Substitutions in an antibody against a bacterial cold shock domain-containing protein

The target is a bacterial cold shock domain-containing protein, with the sequence: MDKTAARGIVPGPSSGVIRSYTPQRPPFGGYITDDTSGKDLYVHKSAVVDAGVAGLEAGQRVTYSIVEDGFGGFKASGLAVGE

The starting antibody Fv, numbered sequentially along each chain, is: VH: EVQLVESGGGLIQPGGSLRLSCAASGLTFSKDYLSWVRQAPGKGLEWVSVISNLGKANYADSVKGRFTISRDNSKNTLYLQMNSLRAEDTAVYYCARIYPGPFSWGQGTLVTVSS VL: DIQMTQSPSSLSASVGDRVTITCQASQDIEDDLNWYQQKPGKAPKLLIYDADDLDTGVPSRFSGSGSGTDFTFTISSLQPEDIATYYCQQAKKLPLTFGQGTRLEIK

The two are predicted to dock like this:
């Protein structure tokens, strides 16, 4: 599949794999490789705390909603670990 | 520490073009949203443009169609191509990392548009 | 667009005074508000983000409060090095917009 076709991240339910999580330093959160788009999607540490999860580790699978971030891009919200 | 250094400013006649560059260090450039903000002499701050980590660009109405923001992640460099320049584009142009995390600013480069 | 109205436009105070600057947004921006200090010839420096969170290394005499549309920036005891122009800026949505600035001087 053409990677150009995967550039269209769209709002809504999605799933992916945690790439990194650094809540104590910038970017104060982590990145998810989104399954559908193949692109990295930011998740703020507050979304992780709201999910009741102590932290995230690379390789963990997560589900979430893709939402607008207010700066012309997208972020993960409503995070859940597993699946 | 994050450092952002702008260059490419100068004196240009109305209707001319300039390309600004912003060299970044001390950050993971490819994951950051990057922005240009300008300040006319003696005036306040005006947002110009932002480019997401994935290359999606947004512009202020005052520059839309004339300015193009771009990034080269392999060189850790942000660009602003400014075409059809007008006197009201005269300003110090700041490069900024704006998201995720707190805003961080460069020291600015002066663009003067005058006959 | 979200308009940011900052008050006062200029202000003169003595060392040790409590200084208050206000900022009003034309729409609810929750706590997505930044405060900047800018000295002549320098870039803006972030002091406060998310309305009340101090950036790293910012002295504790600086503080922010508010949410929604009404925000306050305070210097609890003015120091000579605090002479600057201060800006508020909403970070809720594009276009990002700034208050017109408050020029702070020492009497």
């Amino acid at each position: 599949m053409d990677k150009t076709a995967a550039r269209g991240i769209v709002p809504g339910p999605s799933s992916g794999v945690i790439r990194s999580y650094t809540p104590q330093r910038p970017p104060f959160g982590g990145y998810i490789t989104d399954d559908t788009s193949g692109k990295d999607l930011y998740v703020h540490k507050s979304a992780v705390v709201d999910a009741g999860v102590a932290g995230l580790e690379a390789g963990q699978r997560v589900t979430y909603s893709i939402v607008e971030d207010g700066f012309g891009g997208f972020k993960a919200s409503g995070l859940a670990v597993g699946e | 520490e994050v450092q952002l250094v702008e260059s490419g400013g100068g004196l240009i006649q109305p209707g001319g073009s300039l390309r600004l560059s912003c060299a970044a260090s001390g950050l993971t450039f490819s994951k950051d949203y990057l922005s240009w903000v300008r300040q006319a002499p003696g005036k306040g701050l005006e947002w110009v443009s932002v480019i997401s980590n994935l290359g999606k660009a947004n512009y202020a109405d005052s520059v839309k169609g004339r300015f193009t923001i771009s990034r080269d992640n392999s060189k850790n460099t942000l660009y602003l191509q400014m075409n059809s320049l007008r006197a009201e584009d005269t300003a110090v142009y700041y490069c900024a990392r704006i998201y995720p995390g707190p805003f961080s600013w460069g020291q600015g480069t002066l663009v003067t548009v005058s006959s | 667009d979200i308009q940011m109205t900052q008050s006062p436009s200029s202000l003169s105070a003595s060392v040790g005074d409590r200084v208050t600057i206000t900022c009003q947004a034309s729409q609810d921006i929750e706590d997505d508000l930044n405060w900047y200090q800018q000295k002549p010839g320098k870039a803006p420096k972030l002091l406060i983000y998310d309305a009340d969170d101090l950036d790293t290394g910012v002295p504790s005499r600086f503080s922010g409060s508010g949410s929604g549309t009404d925000f306050t920036f305070t210097i609890s005891s003015l120091q000579p090095e605090d002479i600057a122009t201060y800006y508020c800026q909403q970070a809720k949505k594009l276009p990002l917009t700034f208050g017109q600035g408050t020029r702070l001087e020492i009497k």

All structures and effects described here are predictions from a structural model, unverified by experiment.

The first candidate combines heavy N53D and light K93R, and is predicted to boost binding. Heavy N53 only grazes target D40, and the aspartate has no steady contact. The light-chain arginine rests against target G70, which the lysine hardly reaches. That closer fit may help, though the two effects cannot be separated. This becomes the running best.

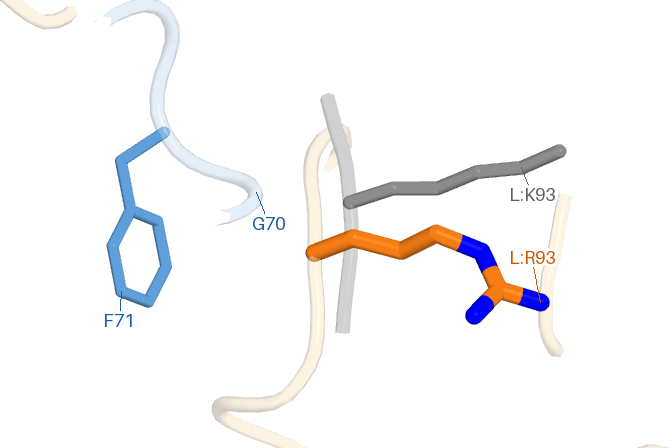
Light K93R near target G70 and F71, with the old side chain in gray, the new one in orange and target residues in blue. Throughout, dashed lines are the polar contacts of just the one model drawn; the text follows the consensus of the predictions, so the two can differ.

Light L94V with light L96P is predicted to destabilize the complex severely. Both leucines lie against target F71, and the backbone of light L94 hydrogen-bonds to that of target G70. The candidate has no reliable pose, but a shorter valine and a backbone-constraining proline plausibly spoil the fit around the aromatic ring. Both are dropped.

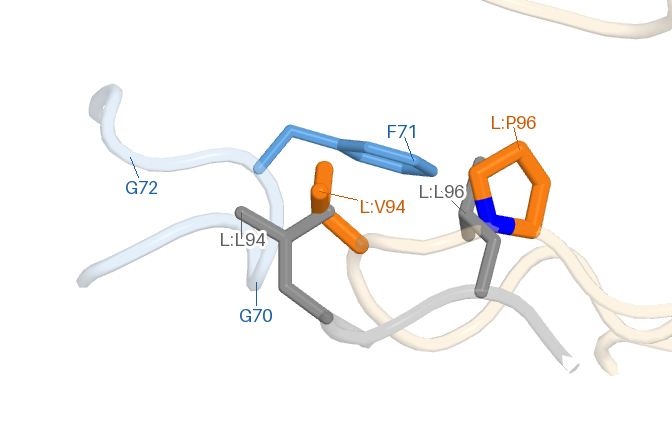
Light L94V and L96P with target G70, F71 and G72.

With heavy L54D, light Y49I and light A91I, predicted binding is far weaker. In the running best, heavy L54 leans on target K39, while light Y49 and A91 brush target F28 and F71, respectively. Aspartate might seem a good partner for a lysine, but the model cannot place this candidate with confidence, and the responsible substitution is unknown.

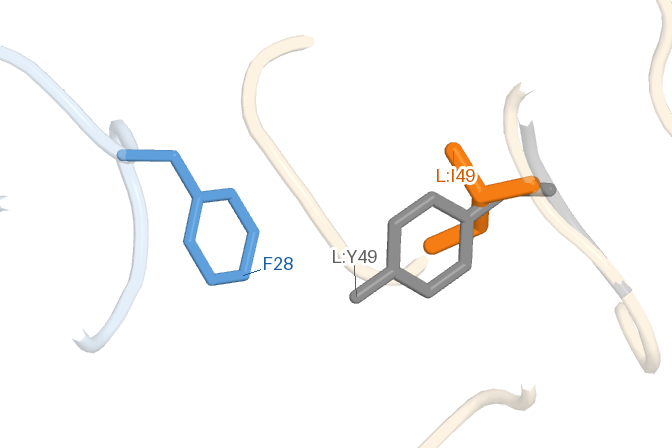
Light Y49I beside target F28, with the variant laid onto the earlier design's pose.

Heavy Y99F leaves predicted binding essentially unchanged. Phenylalanine meets target Y42, D69 and F71 just as tyrosine does, and neighboring heavy I98 gains contact with F71. The hydroxyl therefore seems dispensable. The running best keeps its tyrosine.

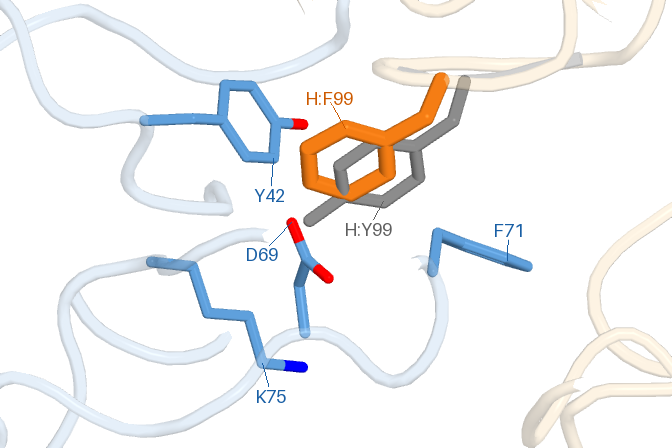
Heavy Y99F among target Y42, D69, F71 and K75.

The next candidate carries heavy K31L, heavy S52N and light R93K, and is predicted to stabilize the complex. Heavy K31 forms a salt bridge with target D40 but also sits near the like charge of target R19. Leucine gives up both while staying against target Y31. Heavy N52 hydrogen-bonds to the backbone of target G72, where serine had no steady partner. The restored light K93 keeps the contact with target G70, so arginine is not needed for it. Relieved repulsion and the new bond may both contribute, and all three substitutions enter the running best.

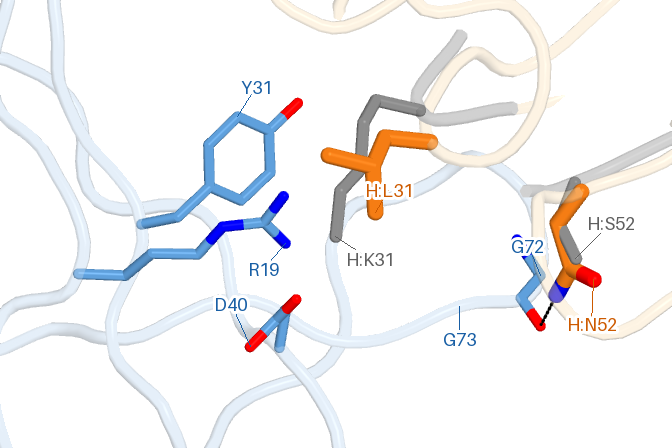
Heavy K31L and S52N with target R19, Y31, D40, G72 and G73.

Heavy Y33K is predicted to diminish binding sharply. The tyrosine hydrogen-bonds to target D69 and packs against both D69 and F71. Lysine makes a salt bridge to D69 and still touches F71, but the pose shifts. Despite new contacts elsewhere, heavy Y99 loses target F71, and heavy P100 loses target P27 and Y42. The rigid ring apparently positions the antibody in a way that a flexible charged chain cannot, and tyrosine stays.

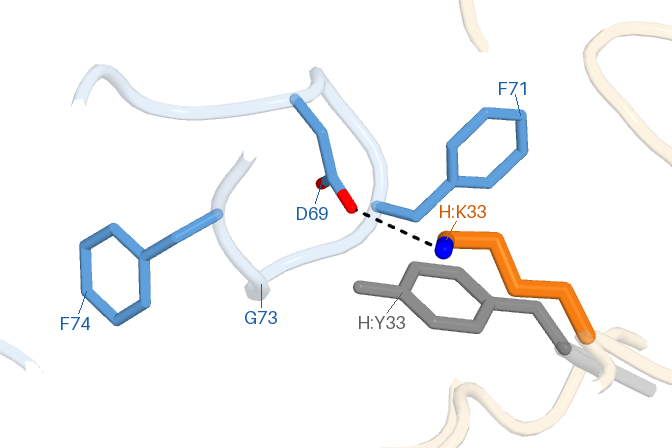
Heavy Y33K with target D69, F71, G73 and F74.

Predicted binding is much weaker for heavy L54I with heavy P100L, and no dependable pose emerges. Heavy L54 normally contacts target K39, while heavy P100, in CDR-H3, sits against target P27 and Y42. Proline offers a compact nonpolar surface and restrains its loop, so its loss is a reasonable suspect, although isoleucine's different branching could also matter. Neither is kept.

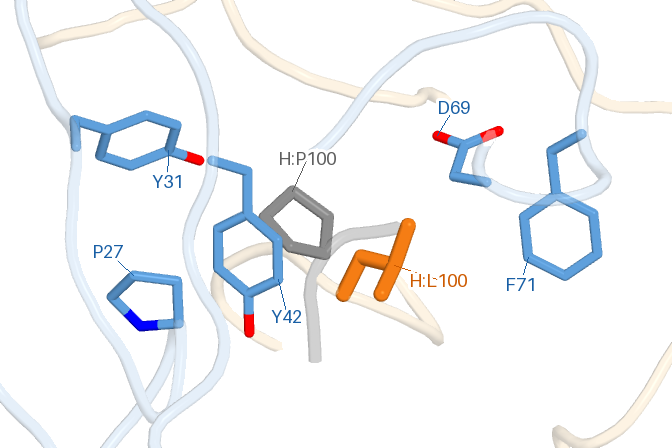
Heavy P100L with target P27, Y31, Y42, D69 and F71.

Together, light D50E and light L94M are predicted to destabilize the complex greatly. The longer glutamate hydrogen-bonds to target H44, which aspartate scarcely touches, and light D53 gains a salt bridge with target K45. Methionine still meets target F71, but the pose moves and its backbone bond to target G70 disappears. The new polar contacts seem a poor exchange for the original seating, and the pair is discarded.

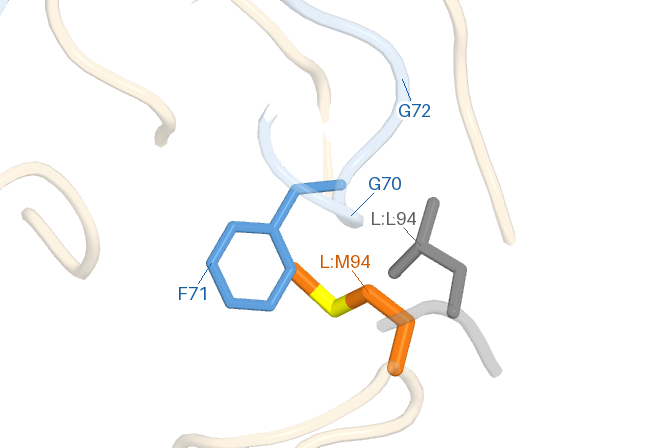
Light L94M with target G70, F71 and G72.

Pairing heavy K56H with heavy Y99I gives far weaker predicted binding and an uncertain pose. Heavy K56 only skims target G72, whereas heavy Y99 spans target Y42, D69 and F71. Since phenylalanine is tolerated there, isoleucine may lack the flat aromatic face the site needs, though histidine's share is unresolved. The running best stands.

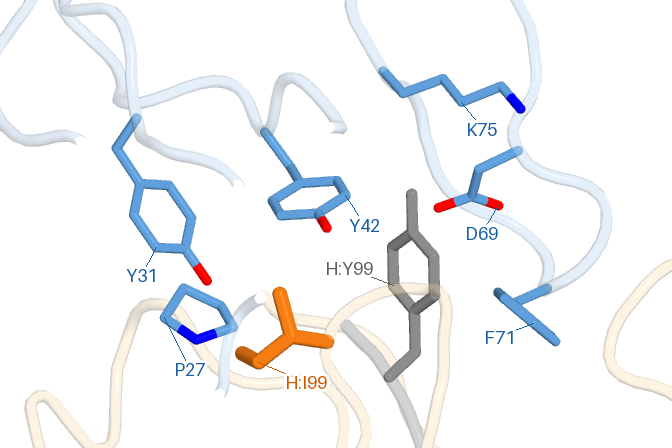
Heavy Y99I with target P27, Y31, Y42, D69, F71 and K75.

Heavy Y33M, light D50F and light A91V are predicted to diminish binding substantially, leaving no trustworthy pose. Methionine has neither tyrosine's ring nor its hydroxyl for target D69, which fits the result with lysine. The light substitutions add bulk where contact with target H44 and F71 was faint, and may also contribute. None carries forward.

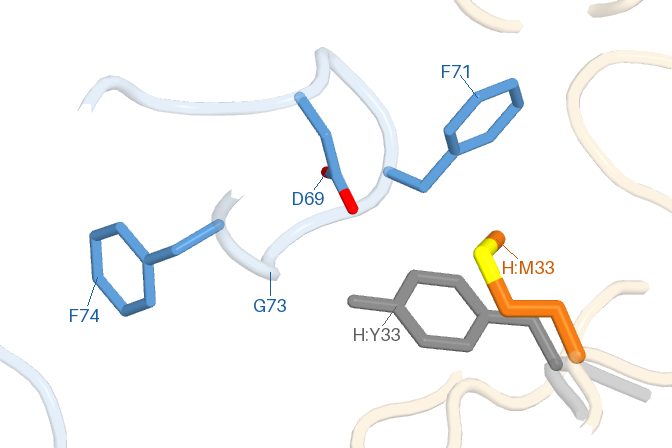
Heavy Y33M with target D69, F71, G73 and F74.

For heavy L31T, heavy G101R and light Y49F, predicted binding is much weaker. Threonine loses the leucine's contact with target Y31, while light F49 lies on target F28 as the tyrosine now does. Heavy G101 barely reaches target P27 and Y42; arginine instead meets target H44, which also gains a hydrogen bond from light D50. Meanwhile heavy Y99 loses target D69. The lost packing may outweigh the additions, and the candidate is set aside.

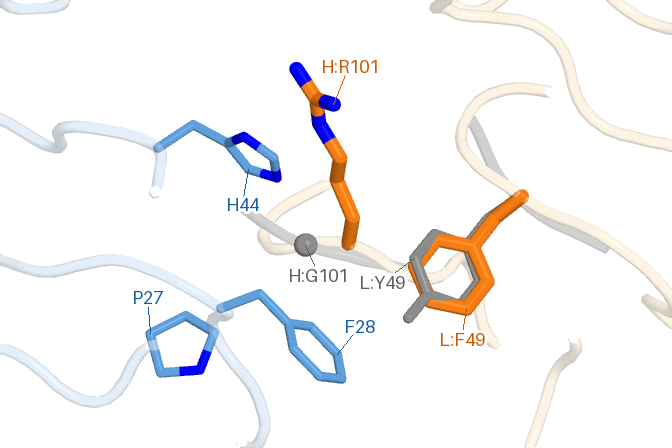
Heavy G101R and light Y49F with target P27, F28 and H44.

On its own, heavy G101I is predicted to destabilize the complex markedly. Isoleucine merely grazes target P27, F28 and H44. Heavy L31 picks up target D40, and light K93 loses target G70. These small changes hardly explain so large an effect. Glycine, which stays, may permit a loop shape that neither isoleucine nor arginine supports.

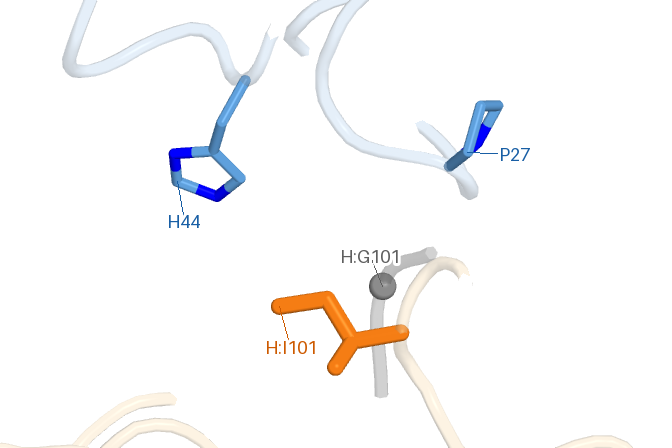
Heavy G101I near target P27 and H44.

A candidate with heavy Y99G, P100N and G101A is predicted to diminish binding drastically. It removes the aromatic ring, the proline and the original glycine from the stretch facing target P27, Y42, D69 and F71. The model finds no convincing pose, probably because both packing surface and loop shape change. All three are rejected.

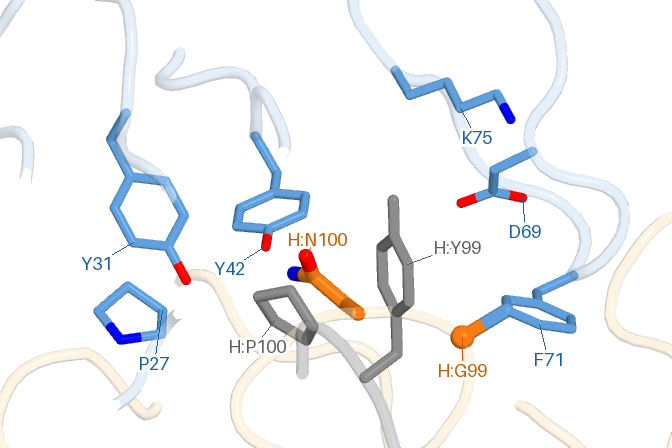
Heavy P100N and Y99G with target P27, Y31, Y42, D69, F71 and K75.

Heavy P100W with light K93S makes predicted binding far weaker, with no clear placement on the target. Tryptophan is much larger than the proline nestled against target P27 and Y42, and serine may fall short of target G70. Leucine, asparagine and tryptophan all accompany losses at heavy position 100, suggesting a preference for proline, though none is tested alone. The running best is unchanged.

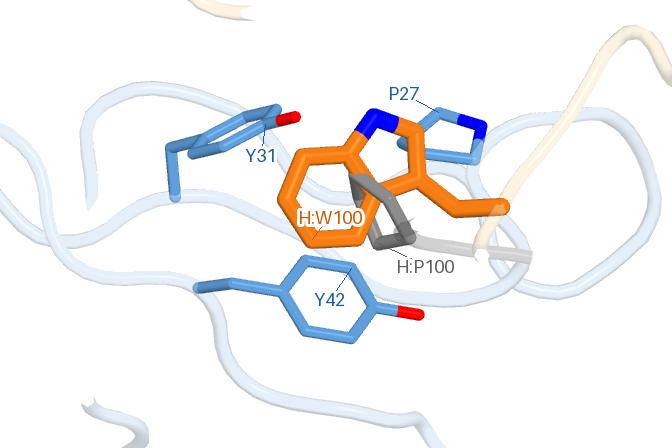
Heavy P100W with target P27, Y31 and Y42.

Heavy Y99F, tried on the current running best, is predicted to boost binding. Phenylalanine keeps target Y42, D69 and F71 and now also packs against target K75. The same substitution was neutral before heavy K31L, heavy S52N and light R93K, so its benefit appears to depend on the surrounding sequence. It is kept.

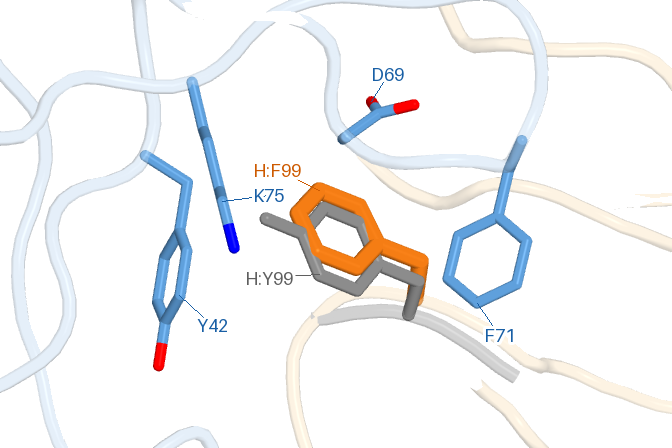
Heavy Y99F among target Y42, D69, F71 and K75.

This candidate is the overall best. It differs from the start by heavy K31L, S52N, N53D and Y99F, has a confidently modelled interface, and its predicted binding is far stronger. Its sequence is: VH: EVQLVESGGGLIQPGGSLRLSCAASGLTFSLDYLSWVRQAPGKGLEWVSVINDLGKANYADSVKGRFTISRDNSKNTLYLQMNSLRAEDTAVYYCARIFPGPFSWGQGTLVTVSS VL: DIQMTQSPSSLSASVGDRVTITCQASQDIEDDLNWYQQKPGKAPKLLIYDADDLDTGVPSRFSGSGSGTDFTFTISSLQPEDIATYYCQQAKKLPLTFGQGTRLEIK

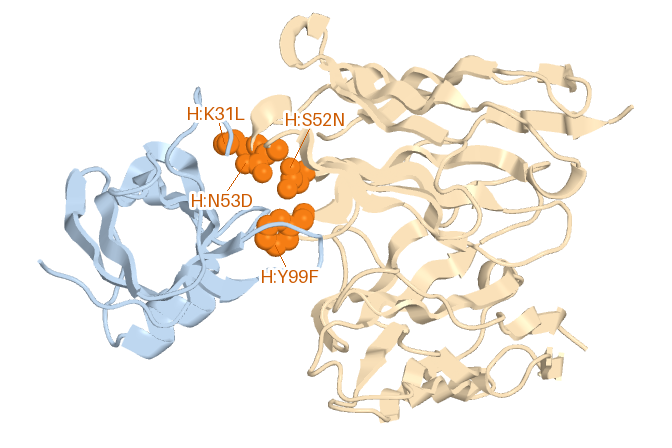
The final complex, with the target in pale blue, the antibody in pale orange and side chains that differ from the start as orange spheres.

The predictions favor a binder that surrounds target F71 with aromatic and nonpolar side chains: tyrosine at heavy 33, which also hydrogen-bonds to target D69, phenylalanine at heavy 99, and leucines at light 94 and 96. The exposed backbone of that target loop takes hydrogen bonds, at G70 from the backbone of light L94 and at G72 from heavy N52 and K56. Toward target P27, F28 and Y42, the favored CDR-H3 keeps heavy P100, G101 and P102, with light Y49 also covering F28. Leucines at heavy 31 and 54 suit target Y31 and K39.

The predictions most directly disfavor lysine at heavy 33 and isoleucine at heavy 101. Evidence from combined substitutions also argues against losing the ring at heavy 99, the proline at heavy 100 or the light-chain leucines. New salt bridges and hydrogen bonds do not make up for a shifted pose in these candidates, so the favored changes are modest ones that preserve the fit around target F71 and Y42.